# A minibinder at the strand edge of phosphoglycerate mutase

The starting design was a 79-residue minibinder modelled against phosphoglycerate mutase from Flavobacteriales. All structures and outcomes described here were computed, and none was tested in the laboratory.

Starting binder: EPPTVELLPSDTQNEVVRKIGEFARKLMRGQPYFIEIQVDPRGETVVLVIRIIRIAPDGNPDNDEVVFEKTVVQPRRKR

Target: MLTNLKKIIFFFLFSLFINAQENNNSDCTSIYLIRHAEKDRSKKDNNNPHLNLSGQKRALKWKSFFKNINFEKFYSTNYYRTLETIKPISHGNEIILYNPSTIDYKKFIIDNLGKTVLIVGHSNTIPTFANEVLGENIYEQIEDSNNSNLYVINFCNESKKISSIYFVE

The binder's first strand lay alongside a strand near the target's C-terminus, with binder I35, I37 and V39 making backbone hydrogen bonds to target F167, I165 and S163. Side chains reinforced this pairing: binder F34 and E36 rested against target Y166, V39 against Y139, and P41 against I138.

The binder's first helix supplied a second surface. Its Q13 and N14 met the target loop around E140, while V17 touched target F167. Binder R18, R25 and D40 formed salt bridges with target E143, E169 and K160, respectively.

Each mutant was compared with the parent sequence, meaning the best design up to that point.

## The helix and strand around target Y166 and F167

The first mutant combined V17D and I35V, and the modelled interaction got much weaker. Both original side chains had packed against target F167, one from the helix and one from the strand. The mutant could not be placed reliably, so its contacts were unknown. A charged aspartate beside an aromatic ring may have been costly, as may the shorter side chain at position 35. Neither mutation was kept.

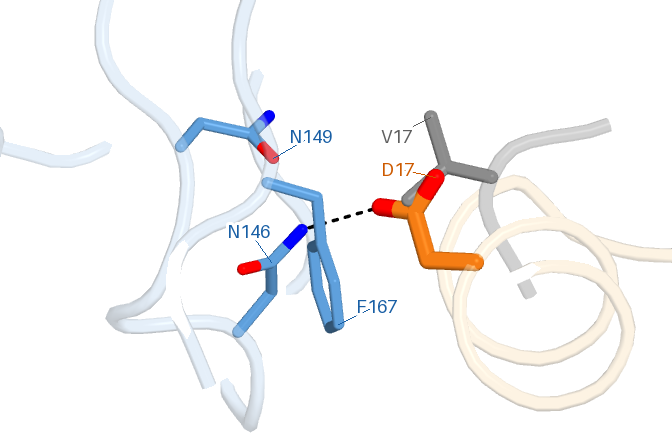
Binder V17D near target N146, N149 and F167, with the old side chain in gray, the new one in orange and target residues in blue. Throughout, dashed lines are the polar contacts of just the one model drawn; the description keeps to bonds found in a majority of the models.

E36F with V39I also made the modelled interaction far weaker. Binder E36 had hydrogen-bonded to target Y166, and V39 had packed against target Y139. No trustworthy arrangement emerged for the mutant. Phenylalanine lacks a polar group for that hydrogen bond, and isoleucine needs more room than valine, so either could have been responsible. The starting design remained the parent sequence.

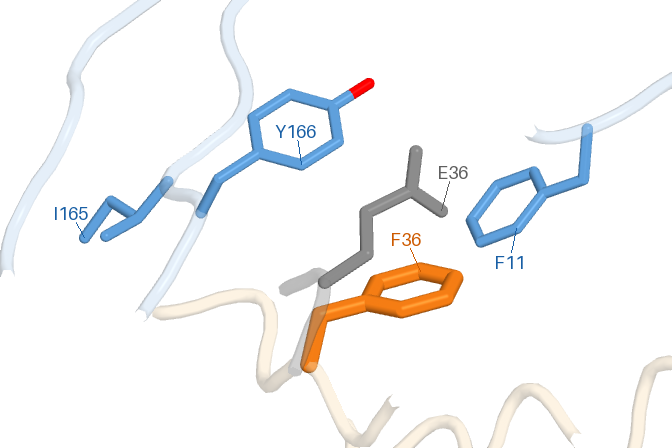
Binder E36F, overlaid on the earlier design's pose, with target F11, I165 and Y166.

With E36R and P41Y, the modelled interaction weakened sharply, and the mutant was discarded. In the parent sequence, these positions had touched target Y166 and I138, but the mutant's position on the target was uncertain. One mutation reversed a charge, while the other replaced a compact, rigid proline with a large aromatic residue. This mutant alone could not separate their effects.

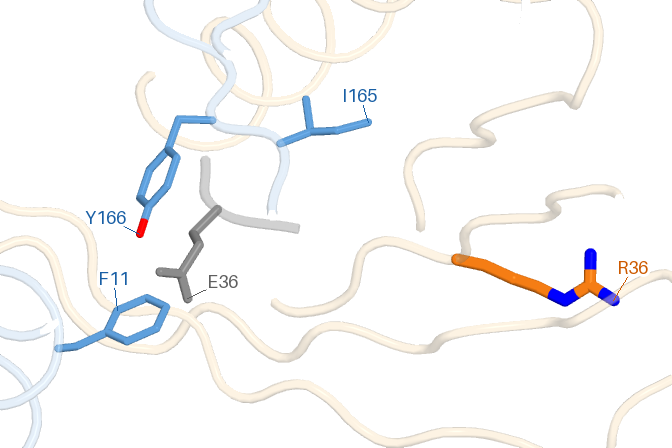
Binder E36R, superimposed on the earlier design's pose, with target F11, I165 and Y166.

Pairing E36R with R76K made the modelled interaction much stronger. Binder R36 packed against target Y166 and hydrogen-bonded to it, as the glutamate had. Near the binder's tail, R76 had lacked a stable partner, whereas K76 made a backbone hydrogen bond to target N137. The binder shifted, and its R77 also came to rest against N137.

The gain could not be assigned to either mutation alone. However, arginine was clearly acceptable at position 36 here, which suggested that P41Y had been the problem in the previous mutant. E36R and R76K both entered the parent sequence.

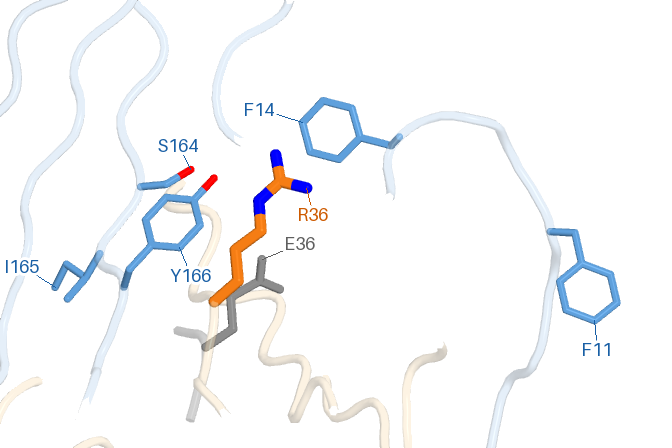
Binder E36R with target F11, F14, S164, I165 and Y166.

## The surface around target Y139 and S163

Q13I, made on its own, strengthened the modelled interaction. At the start of the binder helix, glutamine had hydrogen-bonded to the backbone of target I138 and leaned against E140. Isoleucine packed against target Y139 instead. The binder shifted again, losing the hydrogen bond from its N14 to target E140 and the contact between its R77 and target N137. Nonpolar packing on the tyrosine ring apparently outweighed those losses, and Q13I was carried forward.

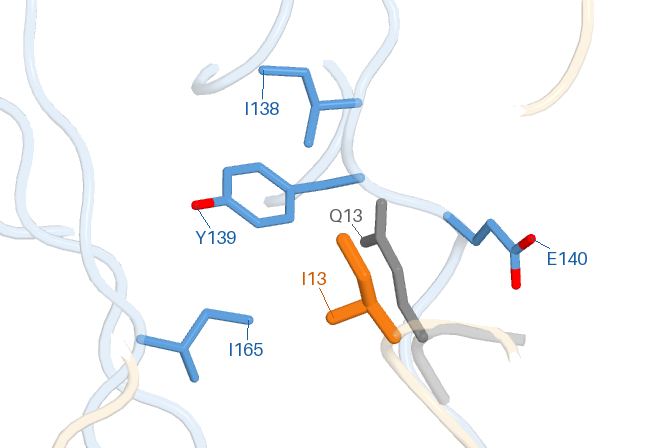
Binder Q13I with target I138, Y139, E140 and I165.

The next mutant carried N14A and V39L, and its modelled interaction was far weaker. Binder N14 had hydrogen-bonded to the backbone of target Q141, which an alanine side chain cannot do. V39 had sat against target Y139 while pairing with S163. Leucine is larger and less inclined to form a strand, so it may have disturbed that fit. With no reliable placement, neither explanation could be confirmed, and both mutations were dropped.

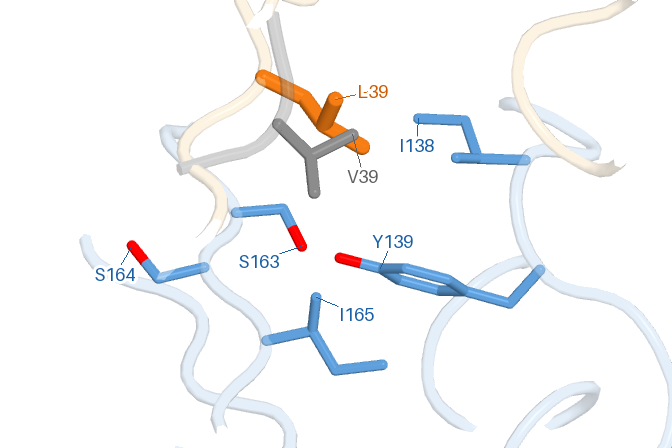
Binder V39L with target I138, Y139 and S163 to I165.

I37V together with V39A greatly weakened the modelled interaction and was not retained. These binder residues had paired with the backbones of target I165 and S163, but the mutant had no dependable position on the target. Smaller side chains can still make backbone bonds, so a plausible cause was the loss of supporting packing, such as that between V39 and target Y139. Alanine also favors strands less than valine does.

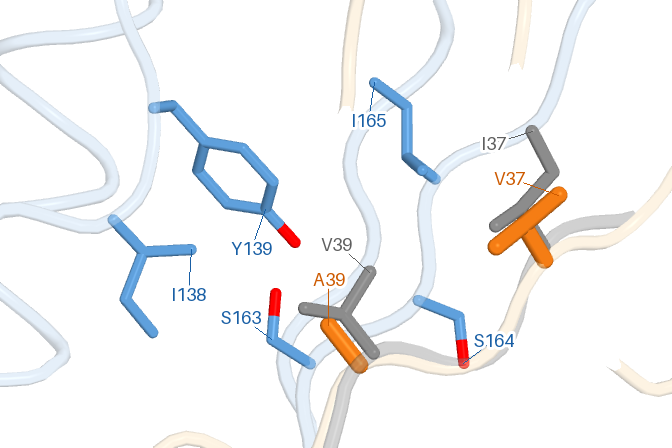
Binder V39A and I37V with target I138, Y139 and S163 to I165.

When Q38D and D64N were introduced, the modelled interaction got stronger. Binder Q38 had only grazed target S163 and S164, whereas the shorter aspartate hydrogen-bonded to S164. Position 64, in a binder loop, had no lasting target contact in either form. Elsewhere, binder P41 gained a backbone hydrogen bond to target K160, while binder D58 and N60 lost hydrogen bonds to target K67 and N68.

A carboxylate is a good partner for serine, making Q38D the more obvious explanation, although it was not tested alone. Both mutations joined the parent sequence.

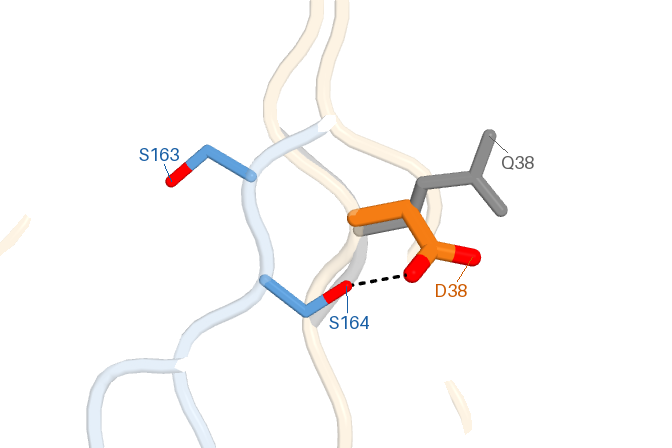
Binder Q38D with target S163 and S164.

## The binder's loops and the regions near target N137 and E169

D62E with K70E left the modelled interaction about the same. Binder position 62 lay in a loop and position 70 in the third strand, and neither engaged the target consistently before or after mutation. That probably explained why even a charge reversal made so little difference. The parent sequence stayed as it was.

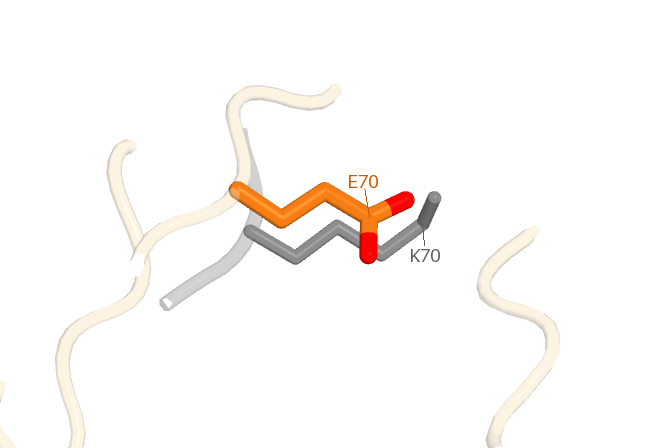
Binder K70E, with no target residue close enough to be shown.

Y33F and R79K produced no appreciable change in the modelled interaction and were not adopted. Removing the tyrosine hydroxyl cost binder position 33 its hydrogen bond to target E169, leaving only a glancing contact. At the tail, lysine brushed target N137 as arginine had. Binder I13 and F34 gained packing against target I165 and V168, respectively, with no net benefit.

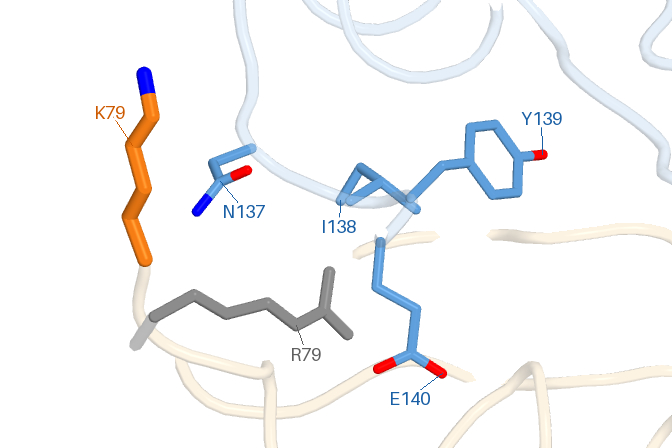
Binder R79K with target N137, I138, Y139 and E140.

After I37V and R77M, the modelled interaction was essentially unchanged. Binder V37 preserved both the backbone pairing and the packing with target I165. M77 packed against target N137 and E140, where arginine had hardly reached N137, but the added contact brought no predicted gain. The tolerance of valine here pointed to V39A as the likelier cause of the earlier loss with I37V and V39A. Neither mutation was kept.

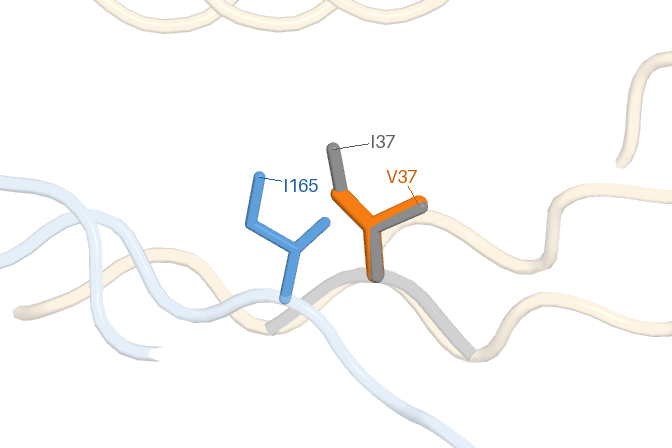
Binder I37V with target I165.

## The helix's charged residues and other binder surfaces

With R25K alone, the modelled interaction held roughly steady. In the binder helix, arginine had packed against target E169 and formed a salt bridge with it, while lysine made only marginal contact. The bridge therefore seemed to contribute little, as is common when water can compete for both charges. The parent sequence retained R25.

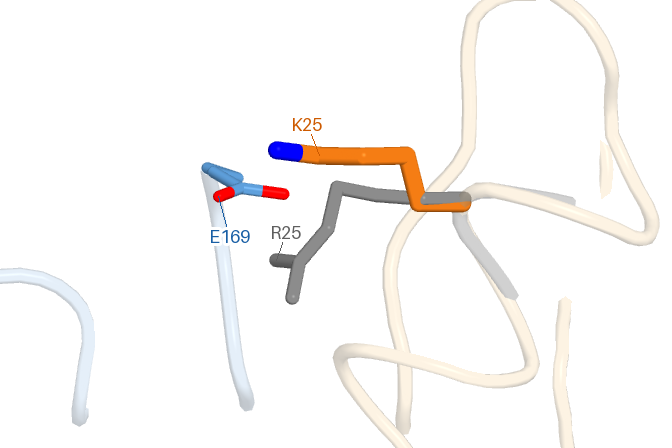
Binder R25K with target E169.

R18Q plus K78R made the modelled interaction neither clearly stronger nor weaker. Binder R18 had formed a salt bridge with target E143, and glutamine found no regular partner. In the tail, R78 skimmed target N137, where K78 had made no persistent contact. This second helix salt bridge also appeared dispensable, at least in this combination, and the mutant was set aside.

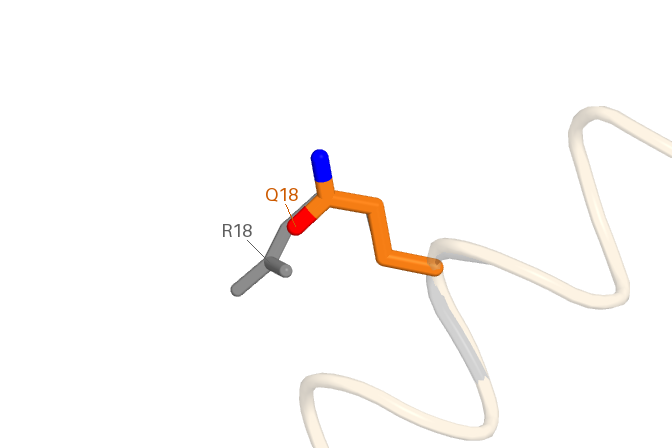
Binder R18Q, with the old binder overlaid on the new pose and no target residue near enough to draw.

K70E by itself left the modelled interaction much as before. Neither lysine nor glutamate at this strand position made a stable contact with the target, in agreement with the earlier double mutant. The mutation was not carried forward.

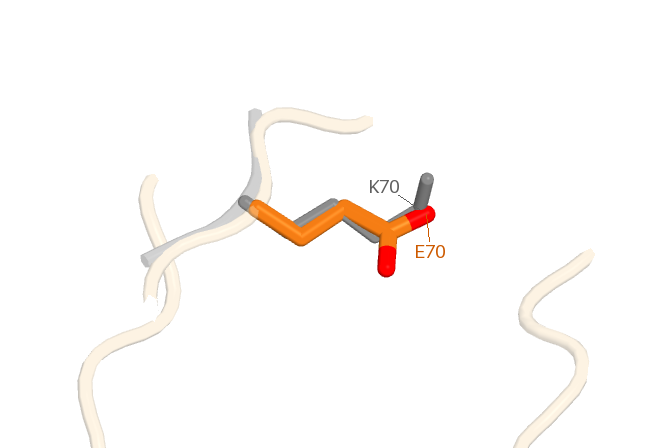
Binder K70E, with no target residue within drawing range.

For P9S, the modelled interaction stayed about level. This binder loop position had no sustained target contact with either side chain. Serine allows more backbone freedom than proline, but any added flexibility seemed not to affect the interface. P9 remained in the parent sequence.

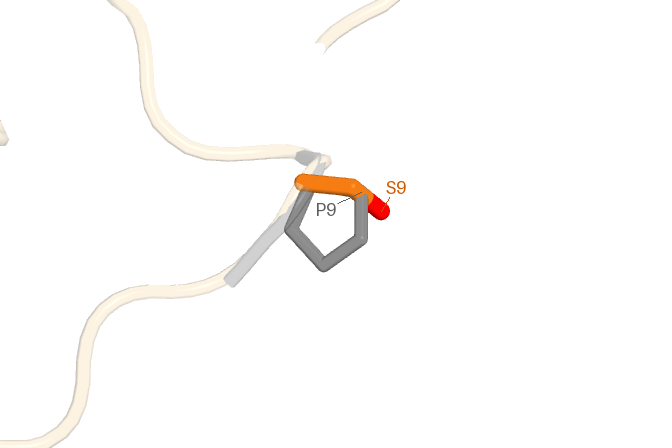
Binder P9S, with no target residue close enough to appear.

Y33F as a single mutation had little effect on the modelled interaction and was not kept. Once again, the hydrogen bond to target E169 gave way to a faint contact. With no accompanying mutation to compensate, the result suggested that the binder's hydroxyl group was not needed.

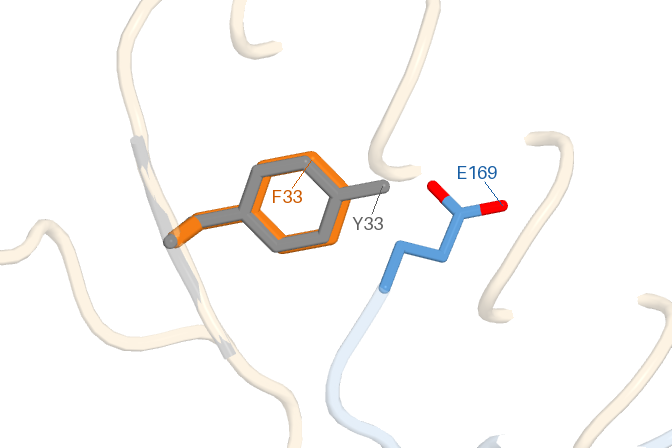
Binder Y33F with target E169.

## The whole interface

The best design carried Q13I, E36R, Q38D, D64N and R76K. Its modelled interaction was much stronger than that of the starting design, and its interface was predicted with confidence. The original strand pairing remained. In this final model, binder T12 and N14 hydrogen-bonded to target E140, and binder K76 formed a salt bridge with target E136.

Final binder: EPPTVELLPSDTINEVVRKIGEFARKLMRGQPYFIRIDVDPRGETVVLVIRIIRIAPDGNPDNNEVVFEKTVVQPKRKR

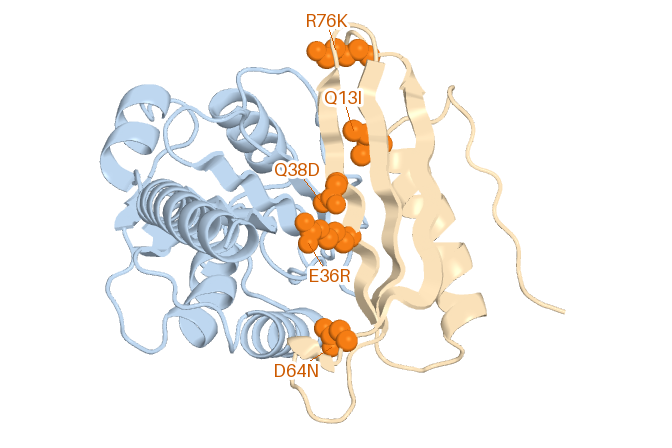
The whole final complex, with the target in pale blue, the binder in pale orange and side chains that differ from the start as orange spheres.

For this target, the predictions favored a binder strand paired with target S163 to F167, carrying branched nonpolar side chains at binder positions 35, 37 and 39. Either isoleucine or valine served at 37. They also favored nonpolar helix residues against the target's aromatic rings, with I13 on Y139 and V17 on F167. Polar side chains suited the intervening strand positions, with R36 meeting target Y166 and D38 meeting S164, while K76 reached the target loop at E136 and N137. Each of those three arrived in a double mutant, so their individual value remained uncertain.

The predictions disfavored every mutant that replaced binder V39, as well as those containing V17D and I35V, E36F, P41Y or N14A, although all of these were tested in pairs. They were largely indifferent to losing individual polar contacts with target E143 or E169, and to the changes tried at binder positions 9, 62, 70 and 77 to 79. Overall, they favored preserving the close fit along the paired strand and adding compatible contacts beside it.